Interviewer: An exposed strand offers backbone hydrogen bonds, but its surroundings mix greasy and charged side chains. How does a nanobody satisfy both on this DsbA family protein from Leuconostoc?

The target is: MLSIYHFDTPLSDNCLITEQYLQKISQQIHRSHHLFFVPLINEPILKMIKDDNSSCADEPTDKASLVYRLTLDFKAAQIEGNKKARALLINLQEALTVGHQKYSRNLVINIAKKVGINITDFLYNRNSKETMQAILEDQQLAHGMMPKVQATVAIDDAVDLKTQILTDFSVNDLLPAFLPHISDDDASKKNAEASVNLA

The starting nanobody is: DVQLVESGGGLVQAGGSLRLSCAASGFTFSDDNMYWGRQAPGKGREWVSGISADGDRTYYADSVKGRFTISRDNAKNTLYLQMNNLKPEDTALYYCARLTSGKVSYIYWGQGTQVTVSS

This is the structural model for those sequences.
């Protein structure tokens, strides 16, 4: 069993492209595996949680509020599974960065419908104390995985008692890290496809 | 082959002390930072303490700061954790860990030694 973790902050410089790449390469992995996105928060977001602000505005006015809103939306979607949650966050980041759209309640509802999330549950959970607590638990997970918390891809192999850690990486660093976990035929095809994809 | 073998765990009453040891082999111990982690039943793994290769810098989790002391003996390839004023919440499987340096790095985990603190 492989557990693959992407520890990062939504809207950071490499977050979206890393998630897109991991989504593609995970389809090529020969072994049984799970792919996790673990949001990292900073002091402004931690303060928002500590101040017991259970409602985050649907029209964030600054970057910290926007990152907090995206993190809450991700964690709420994650109740229905990691695949739907990662798809939600990928589509949100694409809309905001590549599509130059402004975050809104309508935007997130439309994306949630597209990825198959139950809208009634999602709207309830995206502002719940349970979802805020889940963000704090993710910070504990990040601290347990690495001594210095930073943007990281971790590949944990339960069989080997060994965890591969990639920090300060580009997308080009990711493919070599996954080559041992894909078949020889898939590895050849993935190398060629990675070159064409220009991640 | 990298081996990390922990010892010194056991059952101790609250307020008591234990000293954990980690015997390292299969790598140049003095080149690498070393860490202690723990995992309580039903909980995630957490880092407890770390020490630089030369021993000049140490790290402690807030929950153990002032009670635990990490040290290393590079001549004996051994890492230590002195645990004082133990609390029931310190009950966990304690792991020695080696973290290699670089942009691509590896964490090598020991098998762990059980510490149980009774009230």
């Amino acid at each position: 069993m492989l557990s693959i973790y992407h520890f990062d902050t939504p809207l950071s410089d490499n977050c979206l492209i890393t998630e897109q790449y991991l989504q593609k390469i995970s389809q090529q992995i020969h072994r049984s595996h799970h792919l996790f996105f673990v949001p990292l928060i900073n002091e402004p977001i931690l303060k928002m949680i500590k101040d017991d602000n259970s409602s985050c505005a649907d029209e964030p006015t600054d970057k910290a509020s926007l990152v907090y809103r995206l993190t809450l939306d991700f964690k709420a979607a994650q109740i229905e599974g990691n695949k739907k949650a990662r798809a939600l966050l990928i589509n949100l980041q694409e809309a905001l960065t590549v599509g130059h759209q402004k975050y809104s309640r309508n935007l997130v509802i439309n994306i949630a419908k597209k990825v198959g999330i139950n809208i009634t549950d999602f709207l309830y959970n995206r502002n719940s104390k349970e979802t805020m607590q889940a963000i704090l638990e993710d910070q504990q997970l990040a601290h347990g995985m690495m001594p210095k918390v930073q943007a990281t891809v971790a590949i944990d192999d339960a069989v080997d008692l060994k965890t591969q850690i990639l920090t300060d990486f580009s997308v080009n660093d990711l493919l070599p890290a996954f080559l041992p976990h894909i078949s020889d035929d898939d590895a050849s095809k993935k190398n060629a496809e990675a070159s064409v994809n220009l991640a | 082959d990298v081996q990390l073998v922990e010892s010194g765990g056991g059952l101790v009453q609250a307020g008591g002390s234990l000293r954990l040891s980690c015997a390292a082999s299969g790598f140049t111990f003095s080149d690498d930072n070393m860490y202690w982690g723990r995992q309580a039943p039903g909980k995630g793994r957490e880092w407890v303490s770390g020490i630089s290769a030369d021993g000049d810098r140490t790290y402690y989790a807030d929950s153990v700061k002032g009670r635990f002391t990490i040290s290393r003996d590079n001549a004996k390839n051994t890492l230590y954790l002195q645990m004082n004023n133990l609390k029931p919440e310190d009950t966990a499987l304690y792991y020695c860990a080696r973290l290699t340096s670089g942009k691509v790095s590896y964490i090598y985990w020991g098998q762990g030694t059980q510490v149980t603190v009774s009230s």

Designer: Every structure and binding effect here is a computed prediction, with no experimental measurement behind it. Numbering is sequential along each chain, not by an antibody scheme; residues up to 119 are the binder's here, and higher ones the target's. Initially, CDR3 and neighbouring Trp109 pair with the target's backbone from Leu161 to Thr167, while framework Trp47 meets His143 through Pro147.

Interviewer: The first trial changes Tyr106 to Thr. The tyrosine rests against target Lys162 and Gln164. What happens?

Designer: Predicted binding is about the same, so the starting design stays. Threonine keeps only Lys162, and binder Gln111 gains contact with Leu161. The ring seems dispensable.

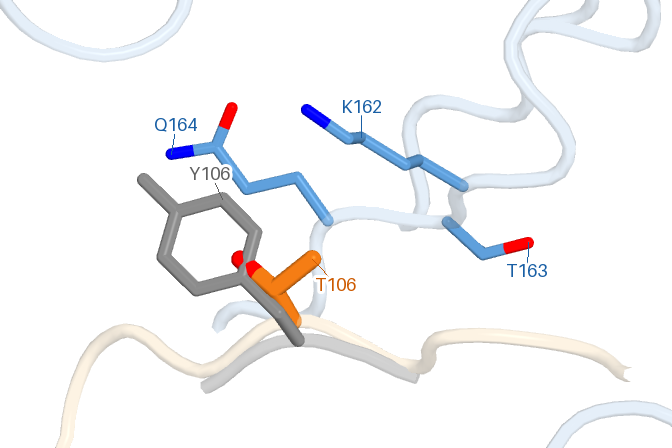
Tyr106 to Thr beside Lys162, Thr163 and Gln164, with the old side chain gray, the new one orange and target residues blue. The close-ups each come from a single predicted structure, whose polar contacts are dashed; the text counts only contacts that most of the models share.

Interviewer: What about Ser105 to Asn, where the backbone pairs with target Ile165?

Designer: That is predicted to impair binding, and no reliable pose emerges. A backbone contact evidently doesn't make the side chain interchangeable.

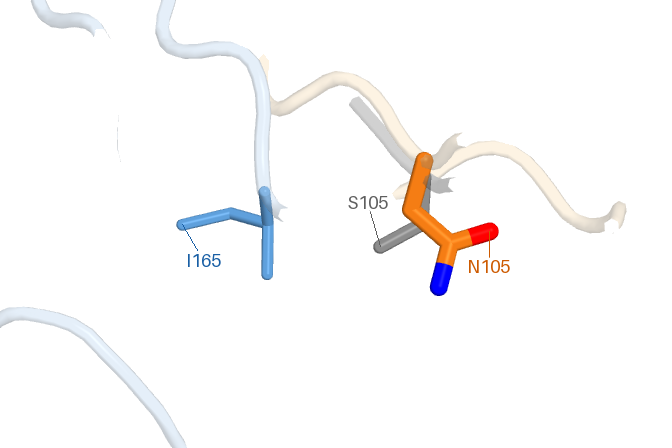
Ser105 to Asn beside target Ile165.

Interviewer: Next come Thr100 to Val, Tyr106 to Thr and Ile107 to Leu. Thr100 has no steady partner, Tyr106 touches Lys162 and Gln164, and Ile107 touches Thr163 and Ile165.

Designer: Predicted binding is stronger, making this the best design so far. Leu107 keeps Ile165 and a backbone bond to Thr163, Thr106 keeps Lys162, and Val100 stays unengaged. Binder Arg45 gains a salt bridge to Asp156, although Tyr35 leaves Pro147 and Trp47 loses hydrogen bonds to His143 and Met146. No single mutation can take the credit.

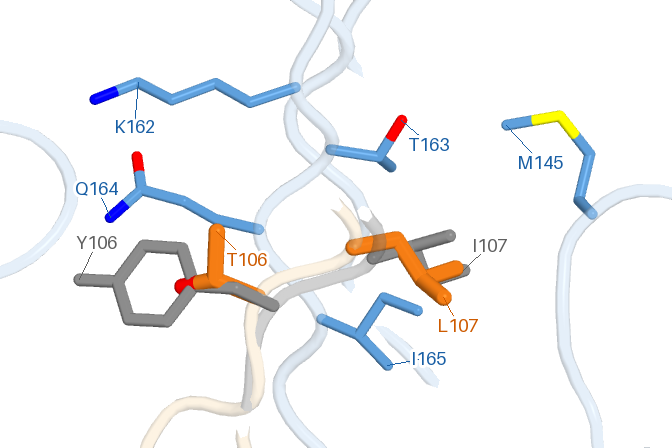
Ile107 to Leu and Tyr106 to Thr beside target Met145 and Lys162 through Ile165.

Interviewer: On that design, take Ser105 to Arg, Leu107 to Asp and Tyr108 to Phe. Ser105 pairs with Ile165, Leu107 meets Thr163 and Ile165, and Tyr108 leans on Lys162.

Designer: Predicted binding is far weaker, with no dependable pose. Placing charges beside hydrophobic Ile165 may be the cost.

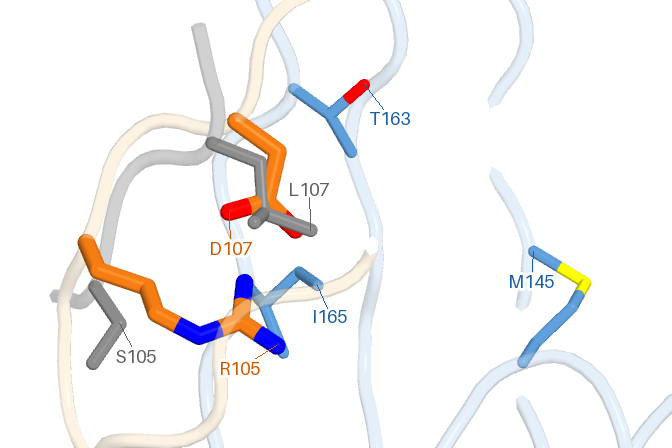
Leu107 to Asp and Ser105 to Arg near target Met145, Thr163 and Ile165.

Interviewer: And Arg57 to Glu with Val104 to Ile? Arg57, in CDR2, has no lasting contact; Val104 touches target Gln164 and Leu166.

Designer: The pair is predicted to improve binding, and both carry forward into the best design so far. Ile104 keeps those partners and reaches Pro176 and Ala177 on a target helix. Its extra carbon plausibly fills space there, though Glu57, also without contacts, could contribute indirectly.

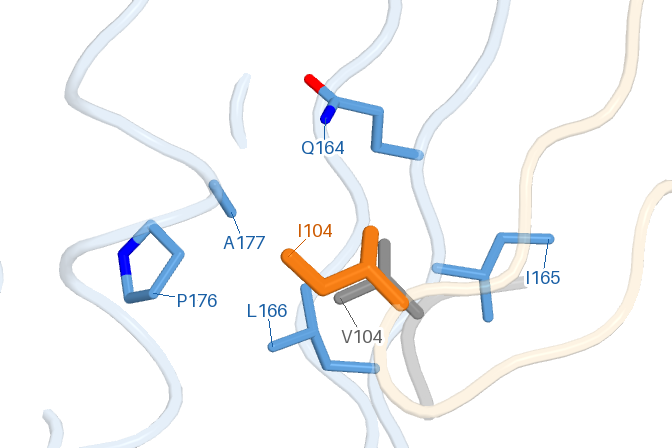
Val104 to Ile among target Gln164, Leu166, Pro176 and Ala177.

Interviewer: How about Asn33 to Asp with Thr106 to Tyr? Asn33, in CDR1, has no steady partner, and Thr106 touches Lys162.

Designer: They are predicted to impair binding greatly. Asp33 stays unengaged, Tyr106 regains Gln164, and Trp47 adds a hydrogen bond to Gly144. However, binder Lys103 loses packing against Asp173, and Ile104 against Ala177, suggesting a looser fit at the helix.

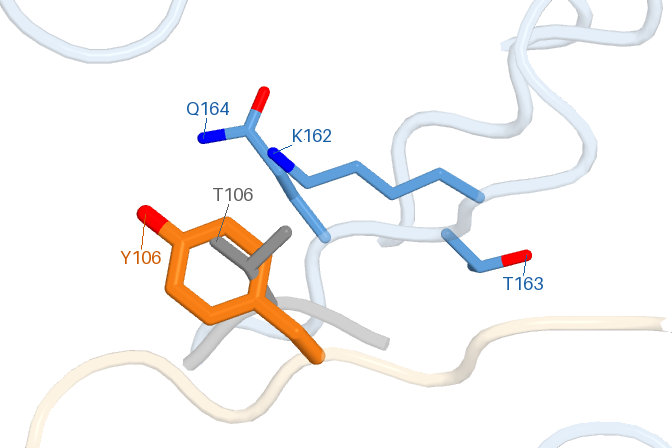
Thr106 to Tyr beside target Lys162, Thr163 and Gln164.

Interviewer: Now Lys103 to Arg, Ile104 to Met and Tyr108 to Val. Lys103 bonds to Asp168's backbone and forms a salt bridge with Asp173, Ile104 sits between strand and helix, and Tyr108 touches Lys162.

Designer: Predicted binding is much weaker. The pose is uncertain, so contacts can't explain it, but preserving charge at 103 and hydrophobicity at 104 isn't enough in this combination.

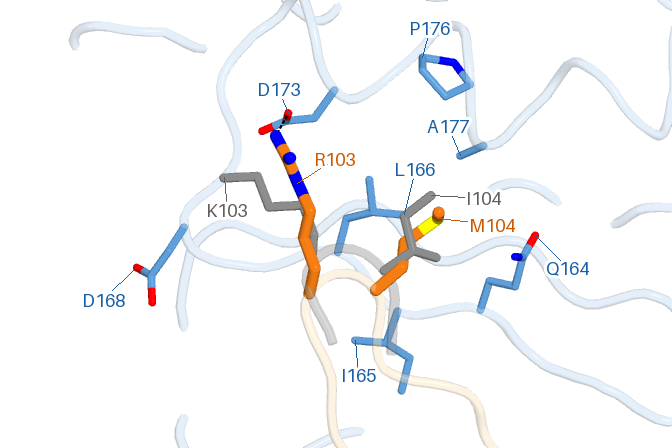
Ile104 to Met and Lys103 to Arg near target Leu166, Asp168, Asp173 and Pro176.

Interviewer: What does Ile104 to Asn do alone? The isoleucine touches Gln164, Leu166, Pro176 and Ala177.

Designer: It is predicted to impair binding severely. Asparagine retains only Leu166. Though similar in size, its polar amide probably suits this largely nonpolar patch poorly.

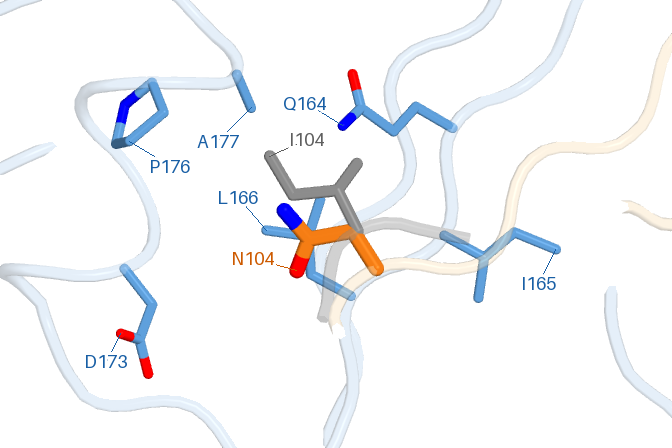
Ile104 to Asn among target Gln164, Leu166, Pro176 and Ala177.

Interviewer: And Ile104 to Phe in that same patch, with Thr106 to Arg beside Lys162?

Designer: Predicted binding is far weaker, and the binder has no convincing placement. The ring may be too bulky, or arginine may repel the lysine; this trial can't separate them.

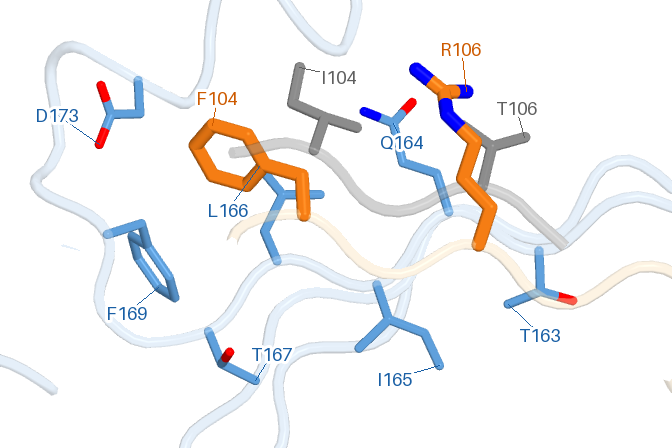
Ile104 to Phe and Thr106 to Arg near target Thr163 through Thr167, Phe169 and Asp173.

Interviewer: Consider Lys103 to Asp, Leu107 to Tyr and Tyr108 to Glu. The old side chains lie against Asp173, Ile165 and Lys162, respectively.

Designer: Together they are predicted to impair binding greatly. Tyr107 keeps leucine's contacts and Glu108 adds a salt bridge to Lys162, but Asp103 disengages, plausibly repelled by target Asp168 and Asp173. A new salt bridge doesn't guarantee a net gain.

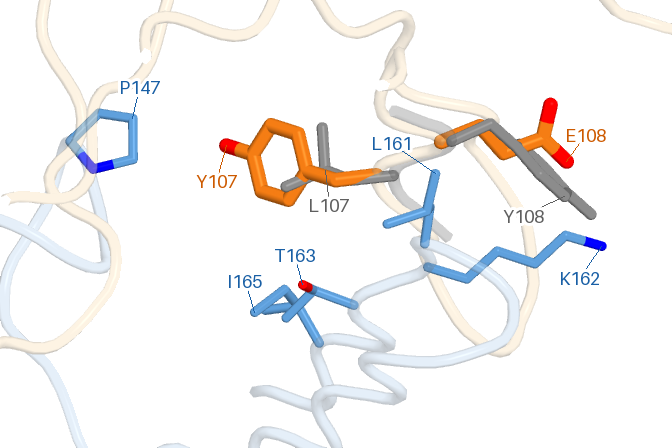
Leu107 to Tyr and Tyr108 to Glu near target Pro147, Lys162 and Ile165.

Interviewer: What of Thr106 to Tyr with Leu107 to Met? Thr106 touches Lys162; Leu107 meets Thr163 and Ile165.

Designer: Predicted binding is much weaker. Tyr106 adds Gln164 and Met107 adds Pro147, but Ile104 loses Gln164 and Trp47 loses its backbone pairing with Gly144. The larger side chains may displace their neighbours.

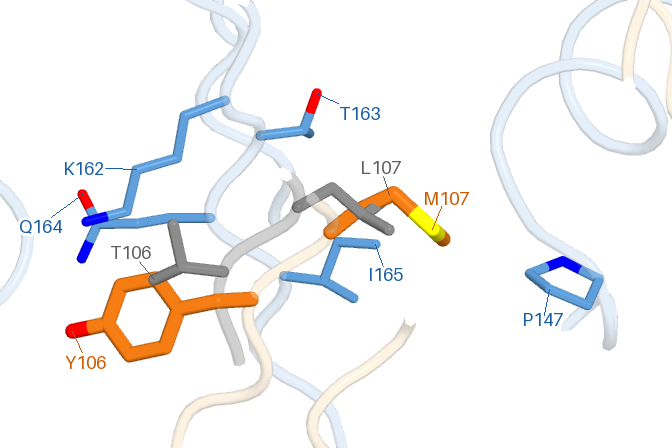
Leu107 to Met and Thr106 to Tyr near target Pro147 and Lys162 through Ile165.

Interviewer: Suppose Lys103 to Arg, at the Asp173 salt bridge, accompanies Ile104 to Asn, between Leu166 and the helix.

Designer: That is predicted to impair binding sharply. Arg103 only grazes Thr167, and Asn104 holds just Leu166. Asparagine is already very costly alone, so arginine's share is unclear.

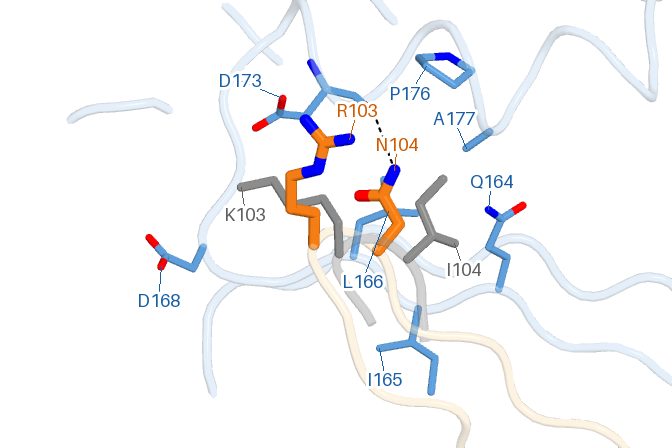
Ile104 to Asn and Lys103 to Arg near target Leu166, Asp168, Asp173 and Pro176.

Interviewer: And Lys103 to Met with Ser105 to Leu? Lys103 engages Asp168 and Asp173, while Ser105 pairs with Ile165.

Designer: Predicted binding is far weaker. Leu105 keeps the backbone bond and adds packing against Ile165, but Met103 finds no stable partner. Losing the charge pair may outweigh that packing.

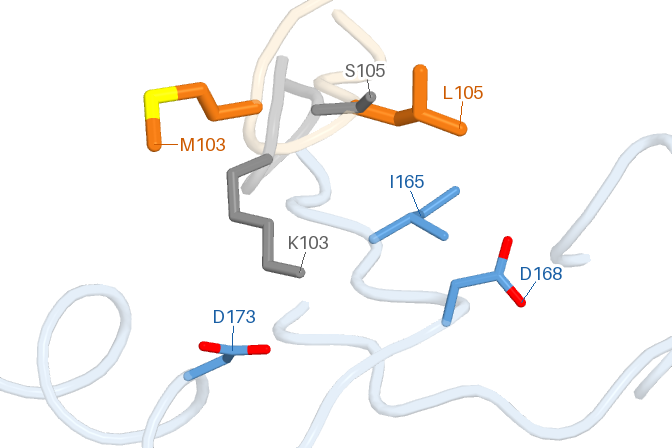
Ser105 to Leu and Lys103 to Met near target Ile165, Asp168 and Asp173.

Interviewer: Next are Ile104 to Leu, Ser105 to Gly and Leu107 to Met. Ile104 occupies the Leu166 patch, and the others pair with Ile165 and Thr163.

Designer: These are predicted to impair binding greatly, leaving no trustworthy pose. Glycine may make the strand too flexible, and altered branching could spoil the fit on either side.

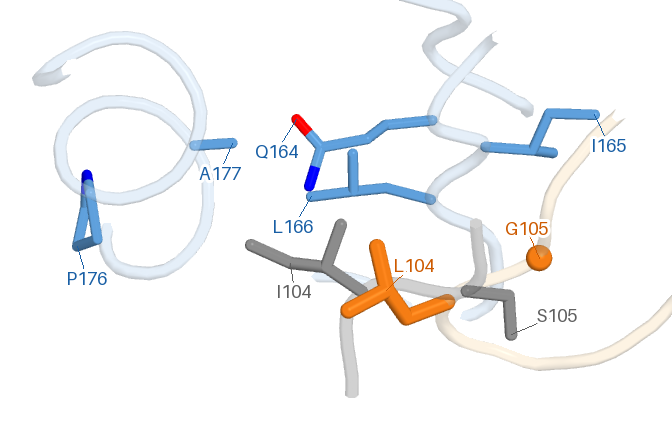
Ile104 to Leu and Ser105 to Gly near target Gln164 through Leu166, Pro176 and Ala177.

Interviewer: How do Lys103 to Phe, Leu107 to Ile and Tyr108 to Gly fare? Their present partners include Asp173, Ile165 and Lys162, respectively.

Designer: Predicted binding is much weaker, and the arrangement is unresolved. Removing both lysine's charge and tyrosine's packing surface is a plausible cause.

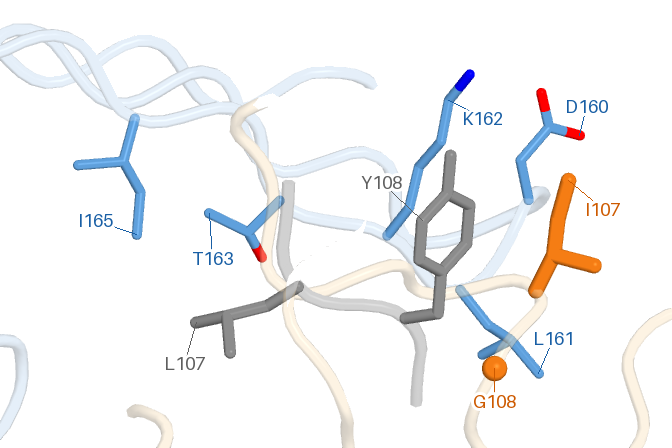
Leu107 to Ile and Tyr108 to Gly, laid onto the earlier design's pose, near target Asp160 through Thr163 and Ile165.

Interviewer: What about Asp32 to Tyr, a CDR1 position with no steady target contact?

Designer: It is predicted to improve binding and becomes the best design so far. Tyr32 has no steady contact either, yet Trp47 regains hydrogen bonds to the backbone of His143 and Met146. The effect may be indirect; the contacts don't show how.

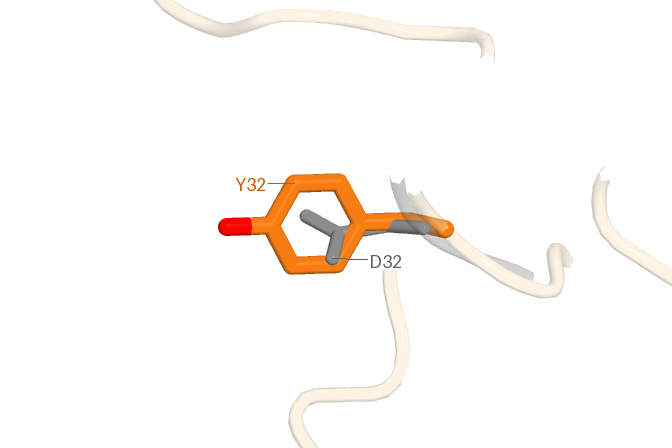
Asp32 to Tyr, with no target residue close enough to be drawn.

Interviewer: From there, take Tyr35 to Trp and Lys103 to Asn. Tyr35 currently lacks a partner, and Lys103 pairs with Asp173.

Designer: Predicted binding is weaker, so neither is kept. Trp35 reaches Pro147, but Asn103 disengages, and Trp47 loses those regained bonds and its packing against Met146. Crowding near Trp47 or the missing salt bridge could be responsible.

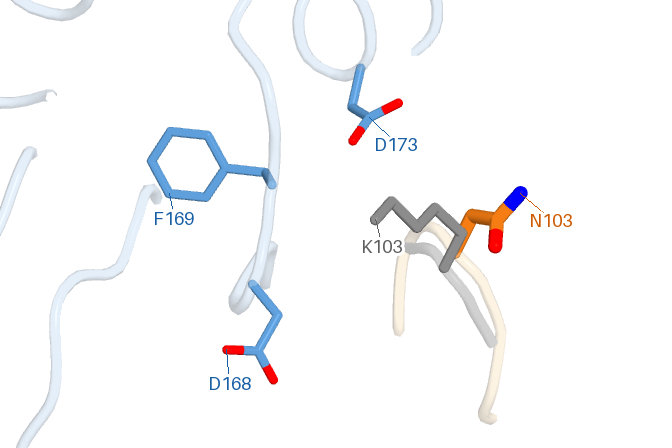
Lys103 to Asn near target Asp168, Phe169 and Asp173.

Interviewer: Which design is best overall?

Designer: The one carrying Asp32 to Tyr, Arg57 to Glu, Thr100 to Val, Val104 to Ile, Tyr106 to Thr and Ile107 to Leu. Its predicted binding is far stronger than the starting design's, with moderate confidence in the modelled interface.

Its sequence is: DVQLVESGGGLVQAGGSLRLSCAASGFTFSDYNMYWGRQAPGKGREWVSGISADGDETYYADSVKGRFTISRDNAKNTLYLQMNNLKPEDTALYYCARLVSGKISTLYWGQGTQVTVSS

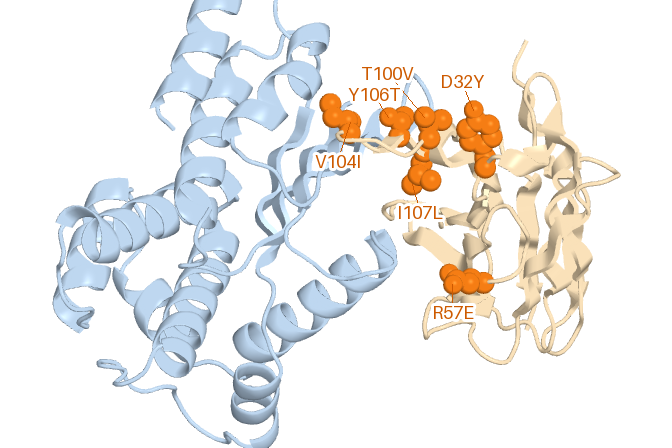
The whole final complex, with the target pale blue, the binder pale orange and side chains that differ from the start as orange spheres.

Interviewer: So what does this target want from a binder?

Designer: The predictions favor a strand that pairs through binder Ser105, Leu107 and Trp109 with target Ile165, Thr163 and Leu161. Beside it, they favor lysine at 103 facing Asp173, and a branched hydrophobe, isoleucine, at 104 spanning Leu166 and the helix. The framework contributes Trp47 against His143 through Pro147, and Arg45 against Asp156. Away from the contacts, tyrosine is preferred to aspartate at 32.

Serine at 105, threonine at 106, leucine at 107 and tyrosine at 108 suit the modelled fit, though that evidence comes mostly from combined mutations. The predictions argue against asparagine at 104 or 105, against combinations that replace Lys103, and against gaining a local contact at the expense of those made by Ile104 and Trp47.